Q: The target is the flagellar secretion chaperone FliS from Bacillota.

Target sequence: MDARGYQQYKQQSINSMTPGELLMLLYDELVKRSTLASIALEKQDWTTFEGALDRCIDIVNYLDETLDHKYPISHDLSRMYDYFTYELGRIKVGRNKKELERVRPMLADMRDAFRAAEKGGDASQEKQA

Starting minibinder sequence: MSEFQKKFEKLYKRISDEIGDPEAFEQFKKDLAEYEKQVKKIAKDKGISLFEADYQLEFKVIR

Predicted structure:
Amino acid sequence: MDARGYQQYKQQSINSMTPGELLMLLYDELVKRSTLASIALEKQDWTTFEGALDRCIDIVNYLDETLDHKYPISHDLSRMYDYFTYELGRIKVGRNKKELERVRPMLADMRDAFRAAEKGGDASQEKQA
Amino acid sequence: MSEFQKKFEKLYKRISDEIGDPEAFEQFKKDLAEYEKQVKKIAKDKGISLFEADYQLEFKVIR
Repeated sequence: MDARGYQQYKQQSINSMTPGELLMLLYDELVKRSTLASIALEKQDWTTFEGALDRCIDIVNYLDETLDHKYPISHDLSRMYDYFTYELGRIKVGRNKKELERVRPMLADMRDAFRAAEKGGDASQEKQA
Repeated sequence: MSEFQKKFEKLYKRISDEIGDPEAFEQFKKDLAEYEKQVKKIAKDKGISLFEADYQLEFKVIR
């Protein structure tokens, strides 16, 4: 692991983005990669399909690892993340289109929930007018 | 209930139904309500917006 390069990258990201923006980036990537997996499945491009789902699983595992379990809500989030990693792993092995198209909207719903939190901040700014 | 909480509750309900674990959904609702109370308390105590308070609490939930 190149700790020096990682630290420089980490510093630039922190200085330019809020924690919420970093989380939104991960959720957007998750949904985009799940869409890539759907496209790859239709083309029977199994290398791209498995890589896209592996990336999705990596993202969800990272989100799970970032949780501070002092907070009760973190246990609920971890249970949700476990659900997604289990389902995505099953979809990768089974190459199951129906299950992928069931789970993809749920990933998008998760992203949209956090985006609504961002809009909540925007709504607060609107009330200033 | 905020738009964030409505969307999250709906998603978690679907997951709980698929797993067949309604107690997980009830516990989630209690924990989400407690999270919202903490956000509101932070916003009031520090004189900041709910958005800023939510960011502060989310950052503490995430290491």

A: Every structure and binding effect described here comes from computational prediction rather than laboratory testing.

Q: The first trial changes binder phenylalanine 59 to leucine in helix 3, where the ring rests on target Pro19. Is that deleterious?

A: No, it is predicted to be advantageous, and this becomes the working design. Leu59 only grazes target Gly20, but binder Glu58 and Val61 gain contacts with target Phe114 and Ser74, respectively. A smaller side chain may let its neighbours settle closer.

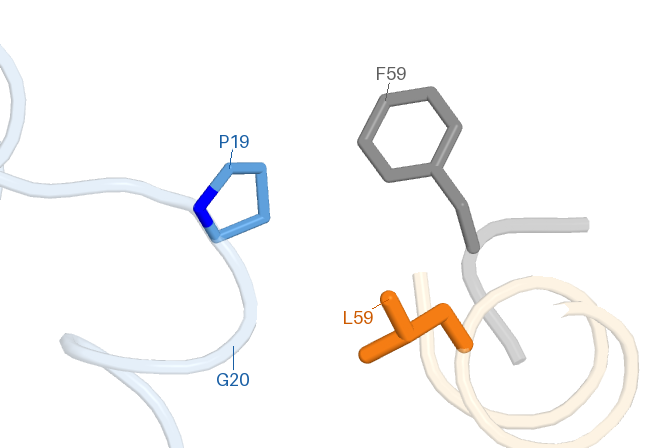
Phenylalanine 59 (gray) to leucine (orange), with target Pro19 and Gly20 in blue. The close-ups each come from a single predicted structure, whose polar contacts are dashed; the description keeps to bonds found in a majority of the models.

Q: Binder Ile15, in helix 1, touches target Met80, Tyr83, Phe84 and Met106. How does isoleucine 15 to valine compare?

A: It probably matches the working design, which stays unchanged. Valine loses target Phe84 and Met106, while binder Glu18 meets target Tyr83 and binder Ala24 meets target Arg79, perhaps compensating.

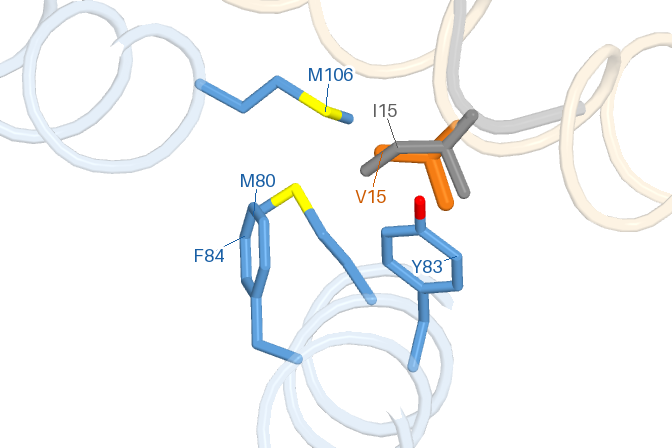
Isoleucine 15 to valine, with target Met80, Tyr83, Phe84 and Met106.

Q: Binder Tyr35, in helix 2, just brushes target Ile73. Would tyrosine 35 to lysine give a firmer hold?

A: No, the predicted hold is far weaker, so tyrosine stays. Lysine finds no stable partner, and despite some gains elsewhere, binder Tyr55 loses target Ala117 and binder Val61 loses target Ser74. Such a light original contact hardly explains the drop; the ring may support the binder's own fold.

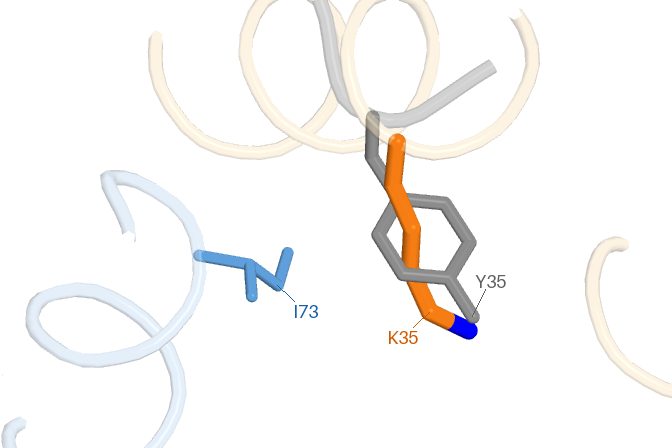
Tyrosine 35 to lysine, with target Ile73.

Q: Binder Phe8, in helix 1, lies against target Ile73, Leu77 and Met80. What is the net effect of phenylalanine 8 to leucine?

A: A net gain in predicted binding, and it joins the working design. Leucine keeps target Leu77 and Met80 but gives up Ile73. Binder Tyr12 gains a hydrogen bond to the backbone of target Asp76, and binder Ile62 reaches target Leu67. Leucine may fit this hydrophobic patch more easily than a rigid ring.

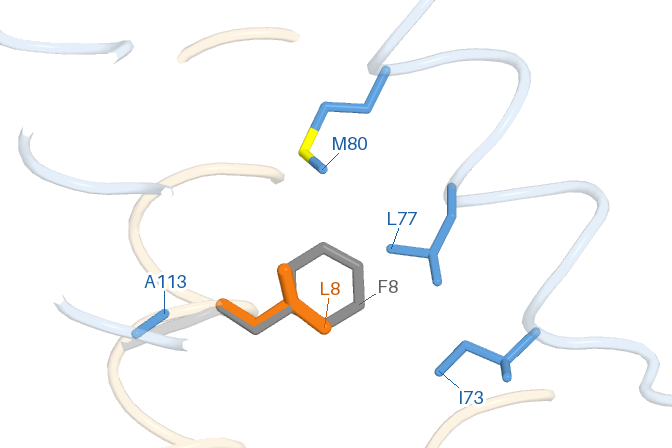
Phenylalanine 8 to leucine, with target Ile73, Leu77, Met80 and Ala113.

Q: Binder Ile62, in helix 3, nestles among target Leu23, Leu67, Leu77 and Phe114. Does isoleucine 62 to glutamine lose or gain affinity?

A: It loses a great deal of predicted affinity and is dropped. Glutamine makes no lasting contact, the binder shifts, and contacts disappear from its helices 1 and 3. A polar amide probably cannot replace a hydrocarbon anchor in this greasy pocket.

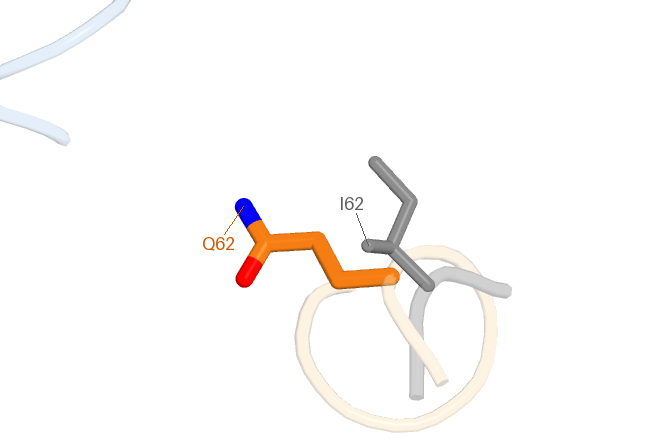
Isoleucine 62 to glutamine, with the old binder overlaid on the new pose and no target residue near enough to draw.

Q: Binder Ile19, in helix 1, touches target Tyr83. Does isoleucine 19 to leucine improve or spoil binding?

A: Neither, in the prediction, so isoleucine stays. Leucine touches the same ring, suggesting that either hydrophobic shape serves.

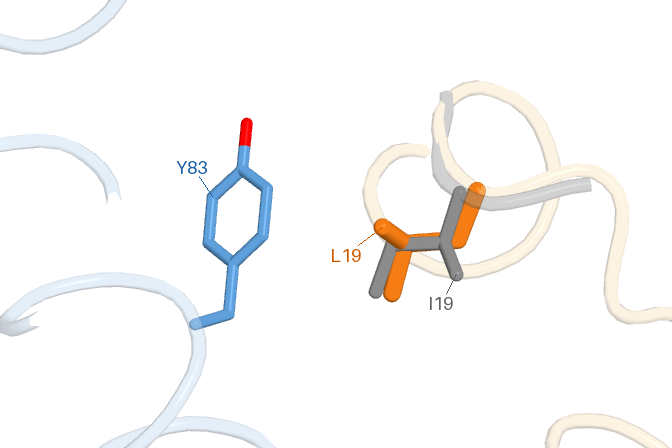
Isoleucine 19 to leucine, with target Tyr83.

Q: Binder Phe51, in helix 3, sits against target Gly120. Is phenylalanine 51 to glutamate harmful?

A: No, it is computed to help, and the working design takes it on. Glutamate also touches target Gly120, so the contacts do not explain the gain. Possibly a polar side chain suits a spot where glycine offers a ring little cover.

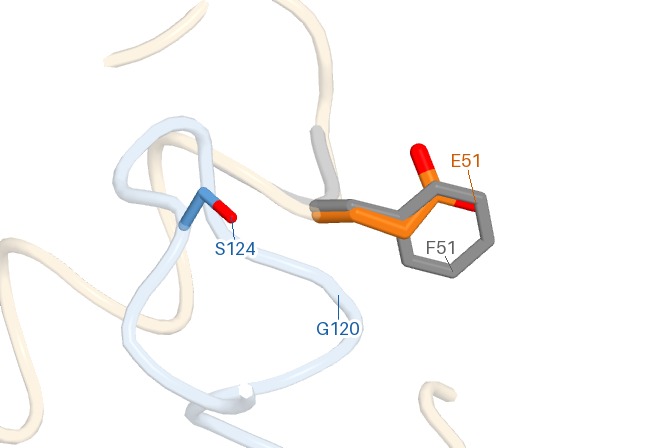
Phenylalanine 51 to glutamate, with target Gly120 and Ser124.

Q: Binder Tyr35 now rests on target Ile73. How does tyrosine 35 to phenylalanine measure up?

A: It probably equals the working design and is not adopted. The ring still meets target Ile73, while binder Leu11 and Val61 pick up target Asp109 and Ser74, respectively. The hydroxyl appears dispensable.

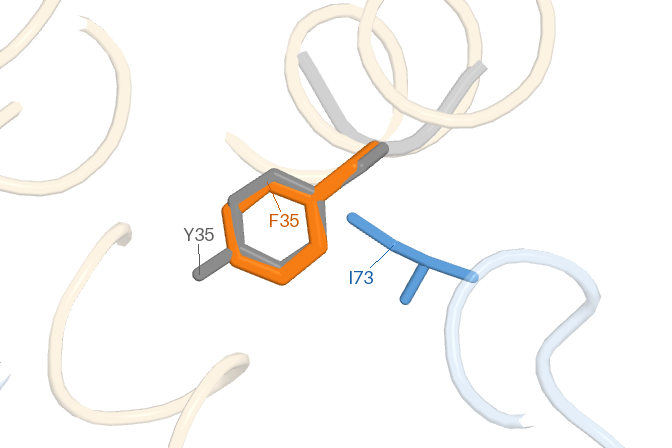
Tyrosine 35 to phenylalanine, with target Ile73.

Q: Binder Glu51 touches target Gly120. Would glutamate 51 to serine grip more firmly?

A: No, it is expected to grip about as firmly, so glutamate remains. Serine keeps that contact, and binder Glu58 adds target Ala117. The earlier gain therefore seems to come from replacing the ring with something polar, without needing negative charge.

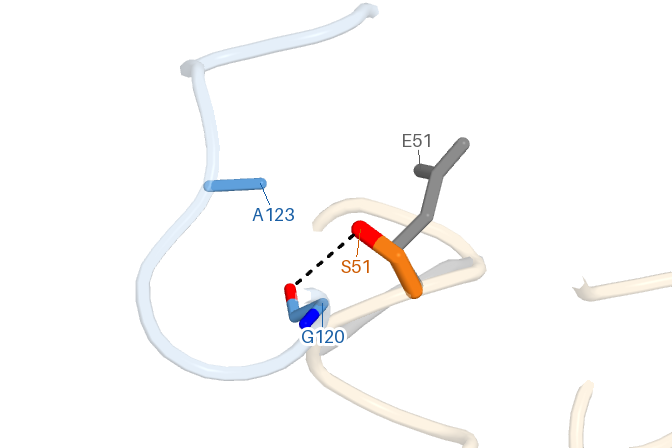
Glutamate 51 to serine, with target Gly120 and Ala123.

Q: Binder Ala24, in helix 2, skims target Asp76 and Arg79. What does alanine 24 to isoleucine do overall?

A: It has no net effect on modelled binding, and alanine stays. Isoleucine leans on target Arg79, while binder Glu18 trades its hydrogen bond to target Tyr83 for simple packing. These changes may cancel.

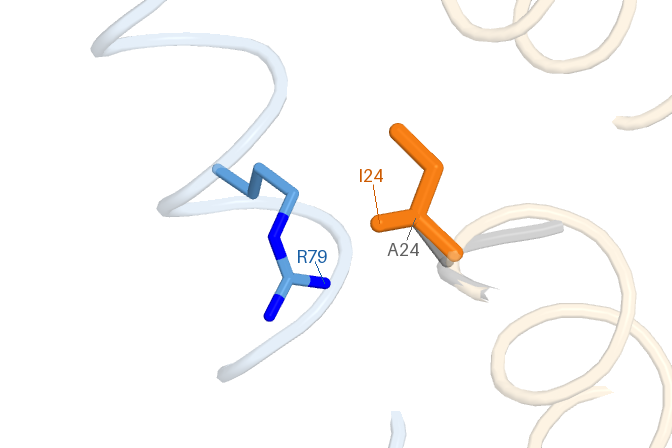
Alanine 24 to isoleucine, with target Arg79.

Q: Binder Ile15 still contacts target Met80, Tyr83, Phe84 and Met106. With Leu8 and Glu51 now in the binder, does isoleucine 15 to valine lose or gain affinity?

A: Neither is predicted, so isoleucine is retained. Valine again reaches only target Met80 and Tyr83, and neighbouring contacts are both gained and lost. This broad patch seems to tolerate a slightly shorter side chain.

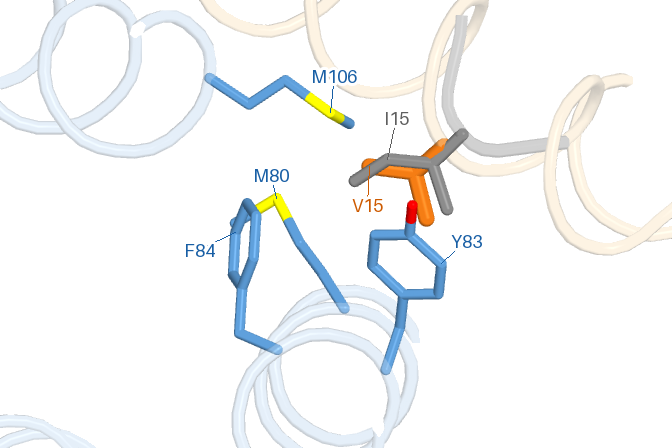
Isoleucine 15 to valine, beside target Met80, Tyr83, Phe84 and Met106.

Q: Binder Glu52, in helix 3, hardly reaches target Gly120, Gly121 and Asp122. Does glutamate 52 to arginine help or hurt?

A: It seems to do neither in the model and is left out. Arginine lies against target Gly121 but forms no salt bridge with target Asp122, which may be why reversing the charge matters little.

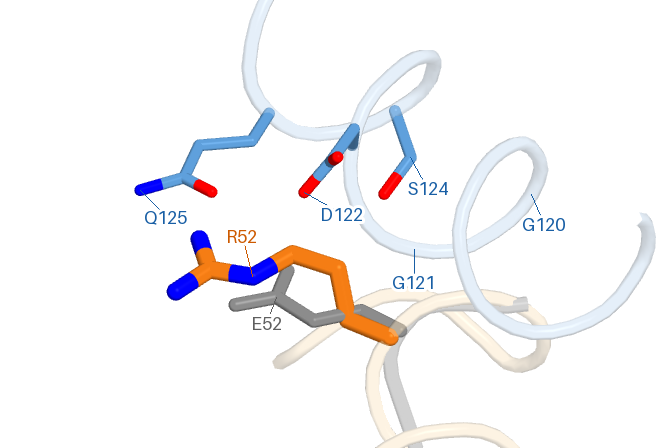
Glutamate 52 to arginine, with target Gly120, Gly121 and Asp122.

Q: Is binder tyrosine 35 to asparagine, replacing the ring that lies on target Ile73, deleterious?

A: Yes, predicted binding is worse, so tyrosine stays. Asparagine only brushes target Ile73. Binder Phe28 gains contact with that residue, but binder Tyr12 loses its hydrogen bond to target Asp76. Alongside the lysine and phenylalanine trials, this suggests that aromatic bulk matters here.

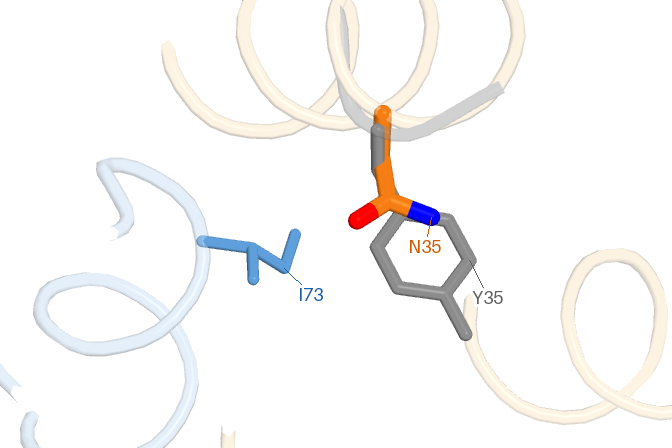
Tyrosine 35 to asparagine, with target Ile73.

Q: Binder Leu8 contacts target Leu77 and Met80. How does leucine 8 to tyrosine compare with the working design?

A: It probably underperforms, and leucine is kept. Tyrosine holds both contacts and adds target Ala113, but target Phe114 exchanges binder Phe4 and Ile62 for binder Tyr55 and Leu59. As with phenylalanine, a ring here may disturb the surrounding fit.

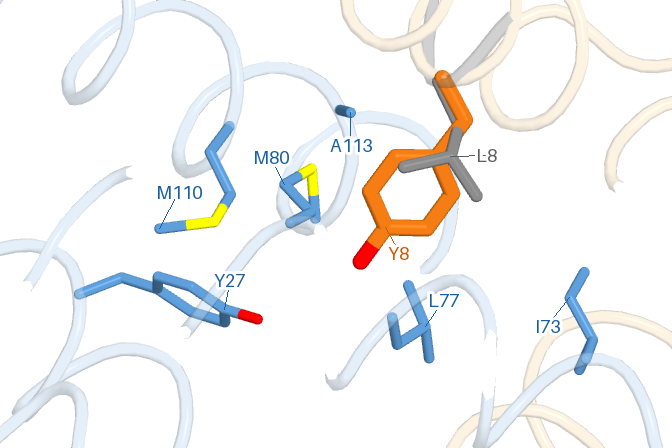
Leucine 8 to tyrosine, with target residues including Leu77, Met80 and Ala113.

Q: Binder Ile62 now touches target Leu23, Leu67 and Phe114, and its backbone hydrogen-bonds to target Thr66. Would isoleucine 62 to valine hold more tightly?

A: No, the computed hold is about the same, so isoleucine remains. Valine preserves all those interactions. Given the glutamine result, hydrophobic character seems more important than exact size.

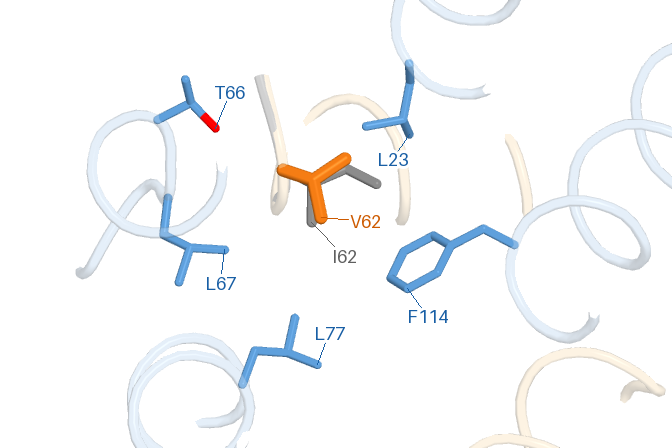
Isoleucine 62 to valine, with target Leu23, Thr66, Leu67, Leu77 and Phe114.

Q: Binder Phe28, in helix 2, lies against target Asp76. What is the net effect of phenylalanine 28 to arginine?

A: A large net loss in predicted binding, so it is discarded. The binder moves, and arginine meets target Tyr86 instead of pairing with the aspartate. Binder Tyr12 loses its hydrogen bond, and binder Lys7 and Leu11 lose target Ala116 and Phe84, respectively. The ring probably helps seat the helices in a way that a flexible, charged chain cannot.

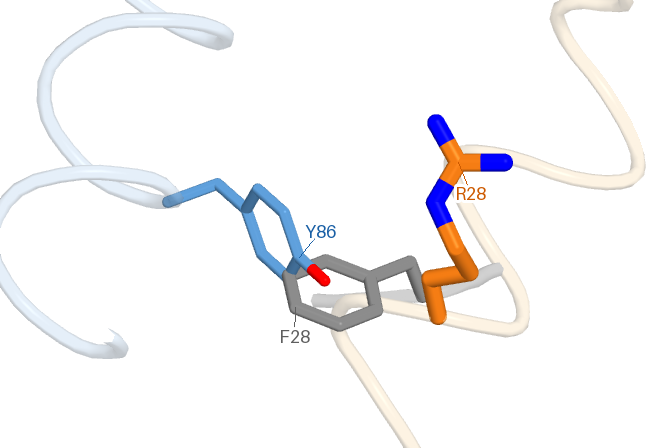
Phenylalanine 28 to arginine, with target Tyr86 and the old binder overlaid on the new pose.

Q: Which design ranks best overall?

A: The one with three mutations: phenylalanine 59 to leucine, phenylalanine 8 to leucine and phenylalanine 51 to glutamate. Its predicted binding is far better than the starting design's, and its interface is modelled with confidence.

Final sequence: MSEFQKKLEKLYKRISDEIGDPEAFEQFKKDLAEYEKQVKKIAKDKGISLEEADYQLELKVIR

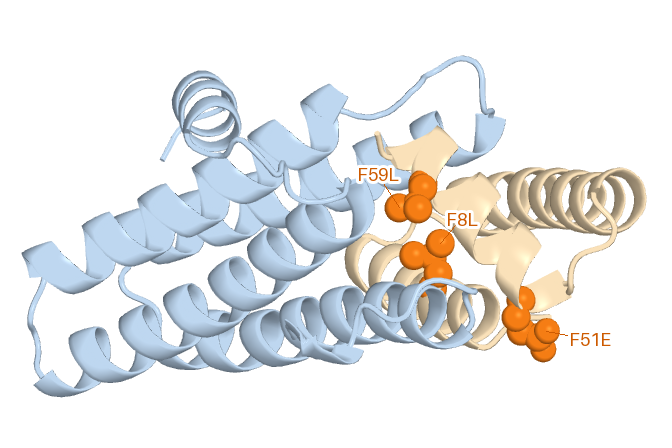
The final complex, with the target pale blue, the binder pale orange and the side chains that differ from the start as orange spheres.

Q: What does this target want from a binder?

A: The predictions favor a hydrophobic face on helix 1, where binder Phe4, Leu8, Leu11, Ile15 and Ile19 cover target Leu77, Met80, Tyr83, Phe84, Met106 and Phe114. Polar links accompany it: binder Tyr12 bonds to the backbone of target Asp76, and binder Glu18 pairs with target Tyr83 and Arg102. In helix 3, they favor isoleucine or valine at binder position 62, against target Leu23, Leu67 and Phe114, beside a backbone hydrogen bond between binder Val61 and target Asp68.

Within the binder, they also favor rings at 28 and 35, leucine at 8 and 59, and glutamate or serine at 51. They disfavor the aromatic residues tried at 8, 51 and 59, lysine or asparagine at 35, arginine at 28 and glutamine at 62.